The target is a DUF3368 domain-containing protein from Thermoanaerobacteraceae.

Target sequence: MRKVVANSTPLIILSNINKIKILEQLYGTIYVPFGVFEEVNFAGDFKNYDFIKIVNIKNKEAKQFFPVSLHKGEIEVMILAKEINADLCIIDDYLARKHAKNLGLTVTGTLGVLIKSTENCTMKS

Starting binder, an 80-residue minibinder: DLRRARRRFRAAKRRVRAEMLAIVRRLERKGASEVSDREIREMADGLFALPRELKRAARELARVLREEFGPGYAEARLRR

This is the structural model for those sequences.
Amino acid sequence: MRKVVANSTPLIILSNINKIKILEQLYGTIYVPFGVFEEVNFAGDFKNYDFIKIVNIKNKEAKQFFPVSLHKGEIEVMILAKEINADLCIIDDYLARKHAKNLGLTVTGTLGVLIKSTENCTMKS
Amino acid sequence: DLRRARRRFRAAKRRVRAEMLAIVRRLERKGASEVSDREIREMADGLFALPRELKRAARELARVLREEFGPGYAEARLRR
């Protein structure tokens, strides 16, 4: 199973269009840092999905080395991704994606998730 | 206030939902392999501002909720 970390925007968008479960279908378990949960807990019952694991980062000291232009949730996505050796990060924000790539992280966005989901379901529908 | 923040968040969600559903319909109808790299970039670029607006409204609502219910409200919701 791949280790995948998700940022706020993908969670809100996929929940909003009733497609949050494609994350389970594509990736299995989705890890969400608590800083992201703080941003989105009102937007859906993300804690109630067994495949969504809300976790705290361990290396909180690493936050000080990130640009102030990045939001707490985005910083925590990148820190968590390094901590668990994530195979993929789902991030839509341009600056956050760029910084994650500079750290050697593999990234996709919400559109990439939807494209991949469609590839898996094309023969049925 | 809380009501205004909620209203702004719902409005942002409605705008983004329409755009995202249109994209999903296009992908399901044409198949992902039929969508060119240029079309994918255009869809991604067009979504850049809208997801940002949605994220901004979400962060504002989160801030207002923290003010109304205290800094520990998210932890309490997680434990429930």

All structures and binding effects here are computed; none has been measured.

## Trial 1: Phe9 and Val16

In the binder's first helix, Phe9 rests against the target's Ile12, Phe42 and Ala43, and Val16 against its Ile13. Could you say whether F9V with V16T is a favourable change?

No, it is predicted to be unfavourable. Val9 only grazes the target's Phe42, and Thr16 its Asn16. A smaller side chain and a more polar one probably leave this hydrophobic surface poorly covered.

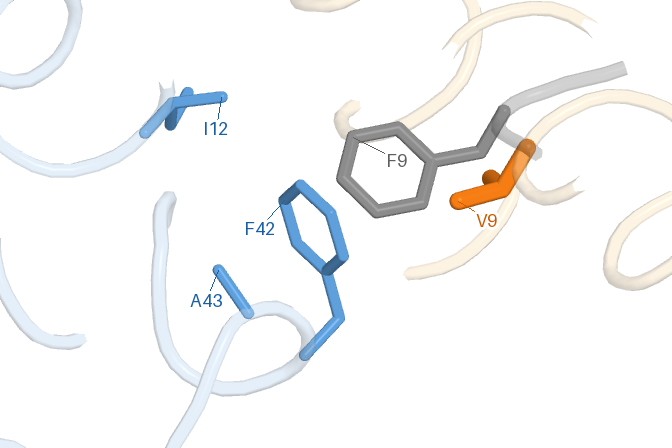
F9V beside the target's Ile12, Phe42 and Ala43, with the old side chain gray, the new one orange and target residues blue. Here and below, any dashes link polar atoms that lie close in one sampled model; the discussion ignores those that don't recur across predictions.

## Trial 2: Phe48 and Ala62

The starting design remains the current lead. In its second helix, Phe48 meets the target's Tyr94, and Ala62 the target's Phe42. Is the F48L, A62P version a better binder?

No, it is modelled as poorer. Leu48 lies against the target's Asp92, while Pro62 finds no lasting partner. An aromatic pairing disappears and proline may distort the helix; either could be responsible.

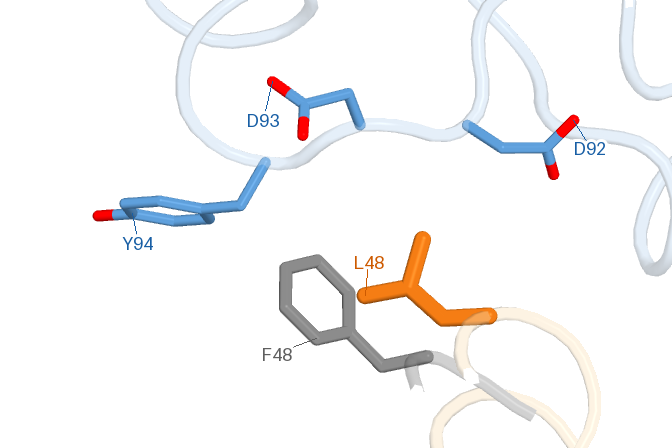
F48L with the target's Asp92, Asp93 and Tyr94.

## Trial 3: Ile40 and Leu65

Also in the second helix, Ile40 touches the target's Ile115, and Leu65 its Phe42. Suppose someone claims that I40L with L65F beats the current lead. Would you agree?

The prediction disagrees: it binds worse. Both new residues keep their partners, but the binder's Phe9 and Ala58 lose the target's Phe42. The bulkier Phe65 may disturb the packing around that ring.

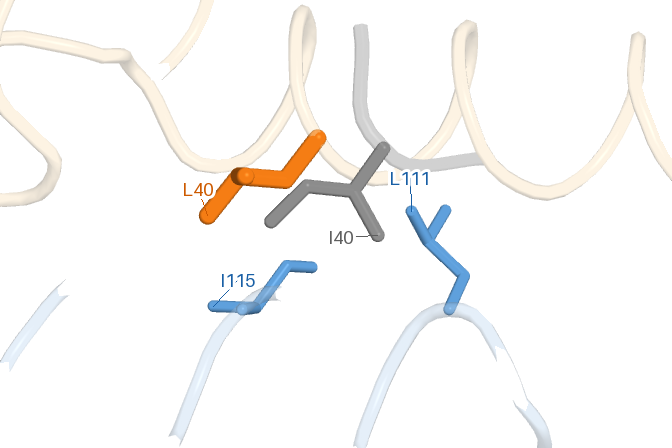
I40L with the target's Leu111 and Ile115.

## Trial 4: Ala58 and Arg77

The binder's Ala58 sits against the target's Phe42, while Arg77, in the third helix, hydrogen-bonds to the target's Asn41. Does A58R with R77L favour or disfavour binding?

It strongly disfavours predicted binding. No reliable bound arrangement emerges, so new contacts cannot be read. Arginine may be too large for position 58, and a leucine side chain cannot form hydrogen bonds.

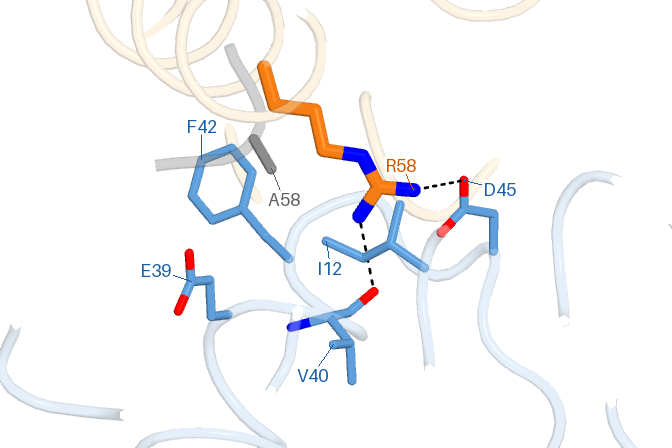
A58R with the target's Ile12, Glu39, Val40, Phe42 and Asp45.

## Trial 5: Val16 and Leu61

The binder's Val16 touches the target's Ile13, and Leu61, in the second helix, its Phe42. Would V16I with L61Q be a favourable change?

No, the computed effect is unfavourable, and the binder's placement becomes uncertain. Polar glutamine may suit the aromatic ring poorly, or isoleucine may crowd its site.

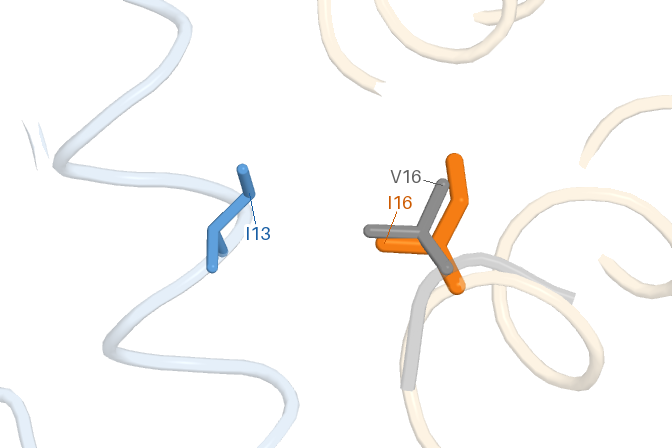
V16I with the target's Ile13.

## Trial 6: Leu27 and Lys55

In the first helix, Leu27 contacts the target's Leu114 and Ile115; in the second, Lys55 forms salt bridges with its Glu74 and Asp93. Does L27E with K55E make a better binder than the current lead?

No, it is expected to be far poorer, and the modelled complex is too uncertain to interpret. One glutamate would face hydrocarbon and the other like charges, both plausible penalties.

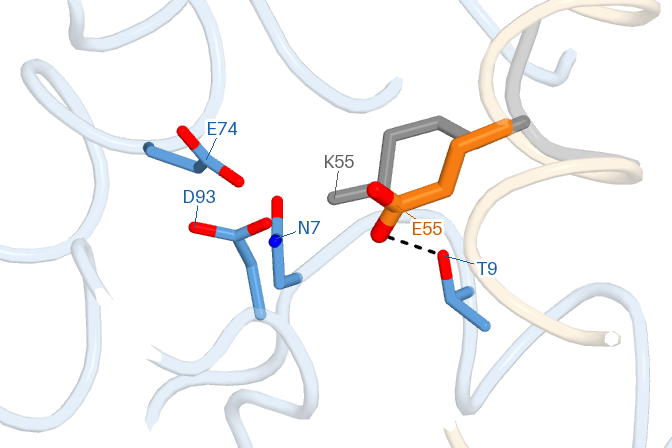
K55E with the target's Asn7, Thr9, Glu74 and Asp93.

## Trial 7: Met43 and Ala58

In the second helix, Met43 leans on the target's Leu111, and Ala58 on its Phe42. Would you agree that M43F with A58T improves on the current lead?

The prediction agrees: it binds better. Phe43 keeps the target's Leu111, while Thr58 reaches its Ile12 as well as Phe42. Modest extra bulk probably fills space against hydrophobic partners, though the credit cannot be divided. Both substitutions are carried forward in the current lead.

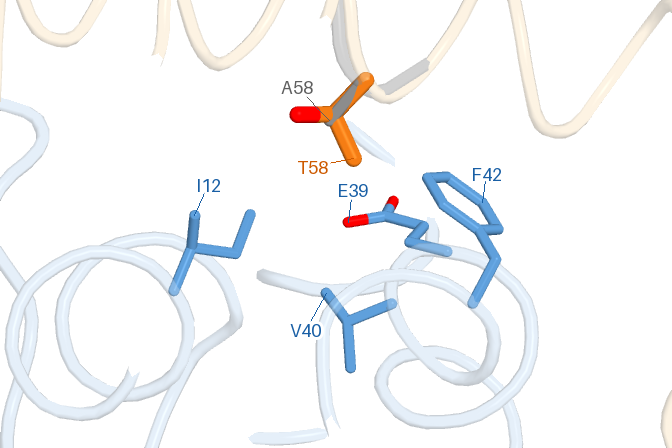
A58T with the target's Ile12, Glu39, Val40 and Phe42.

## Trial 8: Phe9 and Arg77

The binder's Phe9 now covers the target's Phe42 and Ala43; Arg77 lies against its Asn41 and makes a backbone hydrogen bond with its Lys47. Does F9L with R77S help or hinder binding?

It hinders predicted binding. Leu9 has no stable contact, and Ser77 merely brushes the target's Phe37 and Lys47. The binder's Thr58, Leu61 and Ala62 also lose the target's Phe42, suggesting a wider loosening.

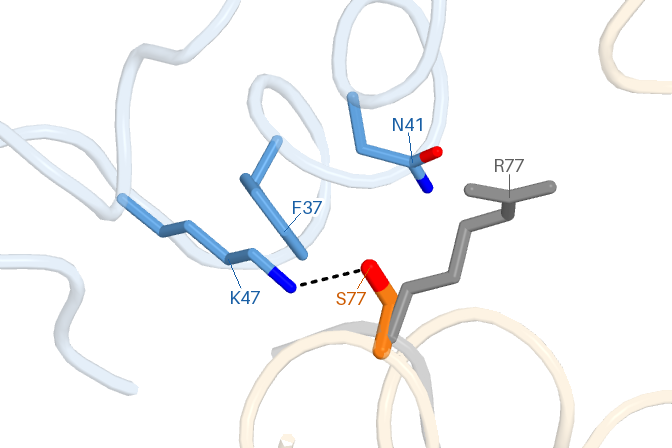
R77S with the target's Phe37, Asn41 and Lys47.

## Trial 9: Phe9 and Arg59

Phe9 has those same partners, while Arg59, in the second helix, hydrogen-bonds to the target's His71 and forms a salt bridge with its Glu74. Is F9L with R59L favourable?

No, it is modelled as unfavourable. Leu9 hardly reaches the target's Ala43, and Leu59 rests on its Glu39 and His71 without polar bonds. Salt bridges appear elsewhere, but apparently cannot make up for the lost ring and arginine.

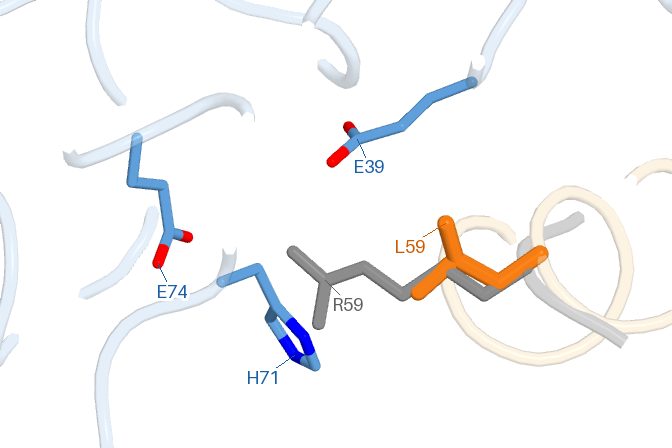
R59L with the target's Glu39, His71 and Glu74.

## Trial 10: Ile23 and Arg80

Ile23, in the first helix, touches the target's Leu111, and the binder's terminal Arg80 makes a backbone hydrogen bond with its Lys47. Is the I23V, R80Q version better than the current lead?

No, they are predicted to be on par, and the lead stays. Val23 has only a faint contact with Leu111, while Gln80 preserves the hydrogen bond, which presumably needs no particular side chain.

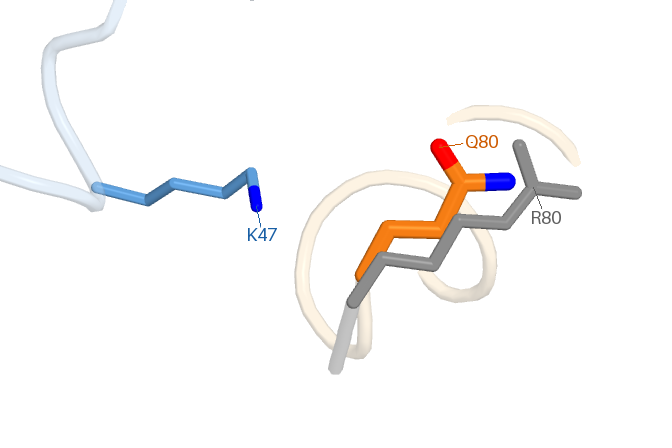
R80Q with the target's Lys47.

## Trial 11: Ile23 and Lys55

The binder's Ile23 meets the target's Leu111, and Lys55 pairs with its Glu74. Someone says that I23V with K55Q binds better. Do you agree?

The prediction disagrees: it is about equal, so neither substitution is kept. Val23 again skims Leu111, and Gln55 replaces the salt bridge with a hydrogen bond to Glu74. Positive charge seems dispensable at position 55.

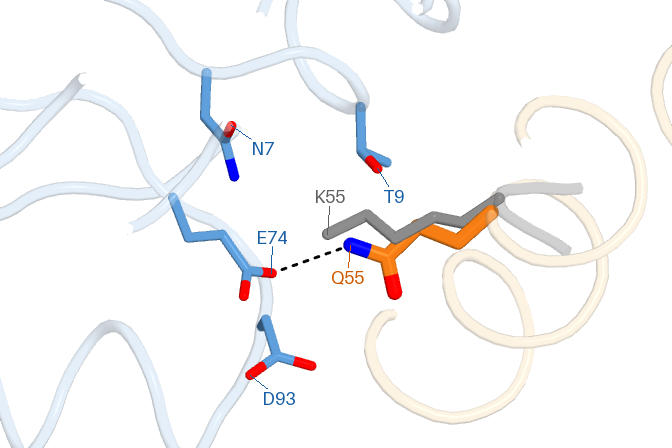
K55Q with the target's Asn7, Thr9, Glu74 and Asp93.

## Trial 12: Arg17 and Phe43

Arg17, in the first helix, hydrogen-bonds to the backbone of the target's Asn16, and the binder's Phe43 covers its Leu111. Does R17E with F43K favour or disfavour binding?

It disfavours computed binding. Glu17 touches Asn16 without the hydrogen bond, and Lys43 scarcely meets Leu111. Glutamate cannot donate to a backbone carbonyl, and lysine is a poor substitute for a hydrophobic ring, so both may contribute.

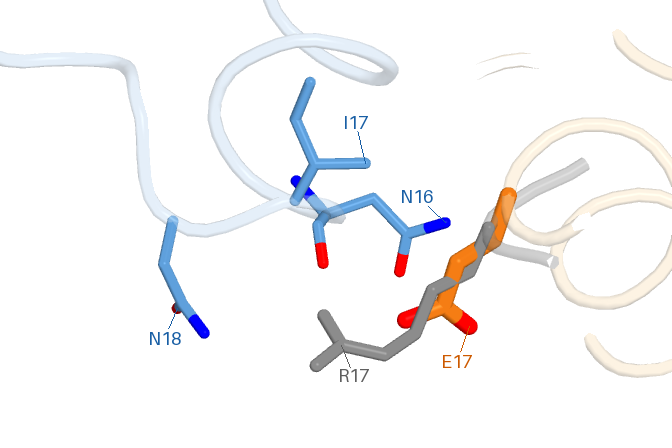
R17E with the target's Asn16, Ile17 and Asn18.

## Trial 13: Arg17 and Arg59

The binder's Arg17 bonds to the target's Asn16 backbone, and Arg59 to its His71 and Glu74. Could you say whether R17Y with R59E is favourable?

No, it is predicted to be highly unfavourable, with no dependable placement of the binder. Glu59 would bring negative charge near the target's Glu39 and Glu74, a likely repulsion, although Tyr17 may share the blame.

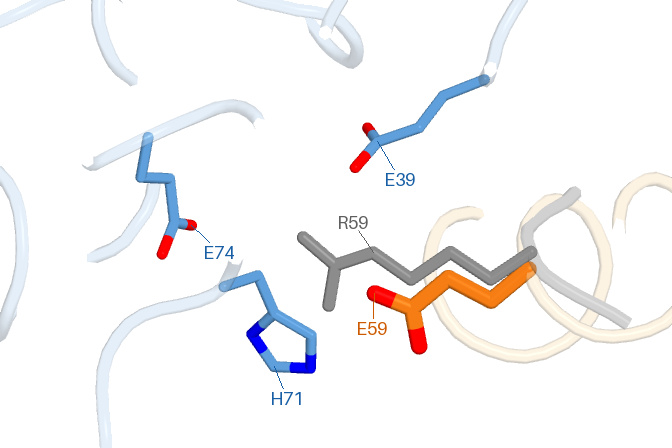
R59E with the target's Glu39, His71 and Glu74.

## Trial 14: Pro51 and Lys55

Pro51, in the second helix, only grazes the target's Thr9, and Lys55 forms its salt bridge with the target's Glu74. Is the P51I, K55Q version better than the current lead?

Yes, it is modelled as a far better binder. Ile51 packs against the target's Ile13 and Asp92, and Gln55 against its Thr9 and Asp93. The first helix also gains contacts with the target's Ile12 and Leu114.

Since K55Q made little difference alongside I23V, the likelier driver is isoleucine filling space that proline left open, but the pair may cooperate. Both substitutions join the current lead.

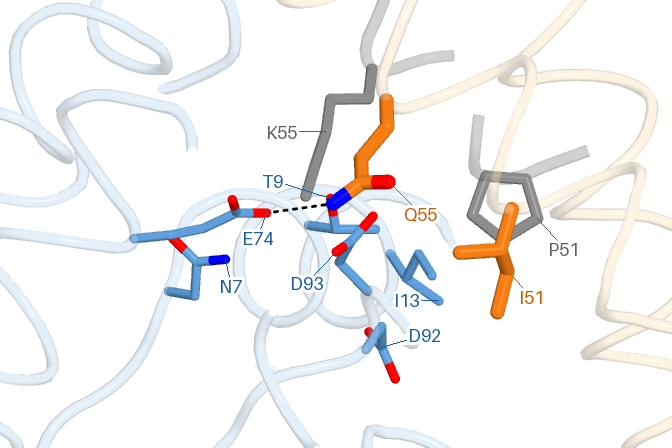
K55Q and P51I with the target's Asn7, Thr9, Ile13, Glu74, Asp92 and Asp93.

## Trial 15: Lys13 and Ala44

Lys13, in the first helix, lies against the target's Ile12 and Asn16, with a backbone hydrogen bond to the latter. Ala44, in the second, brushes the target's Leu111. Would you accept the claim that K13L with A44E binds better?

The prediction rejects it: binding is worse. Leu13 keeps both partners but loses the hydrogen bond, and Glu44 still only brushes Leu111. The binder's Phe9 and Leu54 lose some packing. A charge beside the target's leucine may be costly, but the cause is unclear.

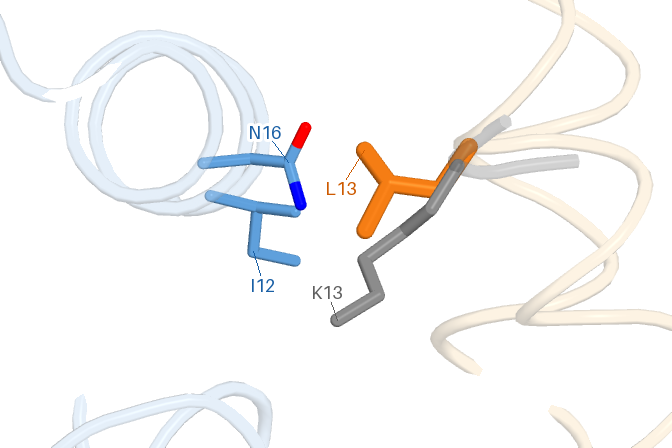
K13L with the target's Ile12 and Asn16.

## Trial 16: Lys13 and Leu61

The binder's Lys13 contacts the target's Ile12 and Asn16, and Leu61 its Phe42. Does K13L with L61A favour or disfavour binding?

It is predicted to do neither, so the current lead stands. Leu13 retains its packing, Ala61 still reaches Phe42, and the binder's Arg17 gains a hydrogen bond to Asn16. This casts suspicion on A44E in the previous trial, unless L61A offsets a cost of K13L.

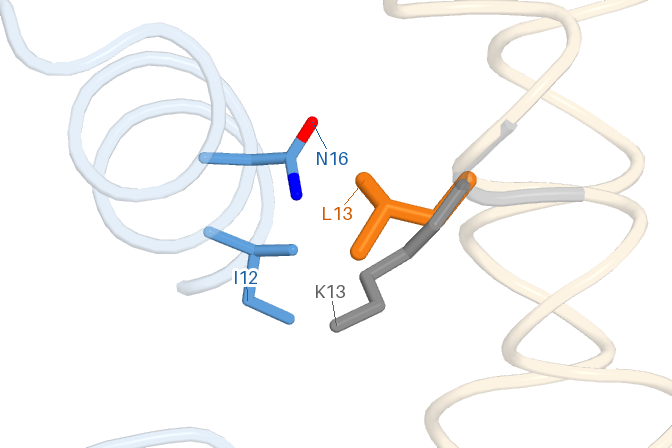
K13L beside the target's Ile12 and Asn16.

## What does this target want?

The best design comes from trial 14 and carries M43F, P51I, K55Q and A58T. It is predicted to bind far better than the start, with a confidently modelled interface.

Final sequence: DLRRARRRFRAAKRRVRAEMLAIVRRLERKGASEVSDREIREFADGLFALIRELQRATRELARVLREEFGPGYAEARLRR

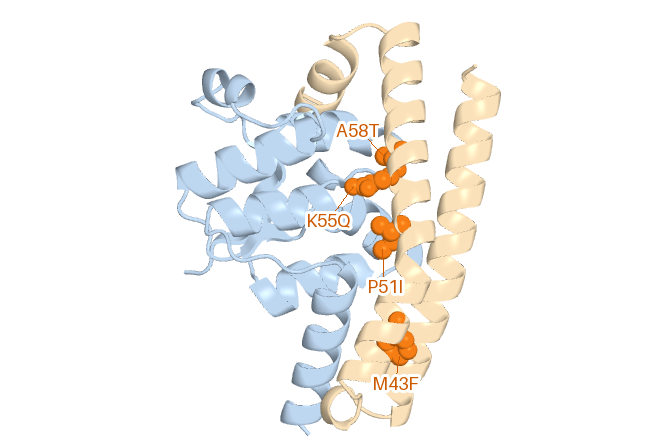
The whole final complex, with the target pale blue, the binder pale orange and side chains that differ from the start as orange spheres.

The predictions favour close hydrophobic packing on the target's Ile12, Ile13 and Phe42. In the binder, that means an aromatic ring at position 9, isoleucine at 51 and compact threonine at 58, supported by Val16, Leu54 and Leu65. Position 61 appears to accept leucine or alanine. The target's Leu111, Leu114 and Ile115 call for nonpolar partners such as the binder's Met20, Val24, Leu27, Ile40 and Phe43.

Among polar contacts, the predictions favour keeping the binder's arginines: 17 by the target's Asn16, 59 by its Glu74, and 77 by its Asn41 and Asp45. Neutral glutamine suits binder position 55, while 13, 23 and 80 seem tolerant.

They argue against negative charge at binder positions 55 and 59, charges facing the hydrophobic surface, a smaller residue at 9, a long one at 58 and proline at 62. Because every trial pairs substitutions, these preferences for individual positions remain inferences.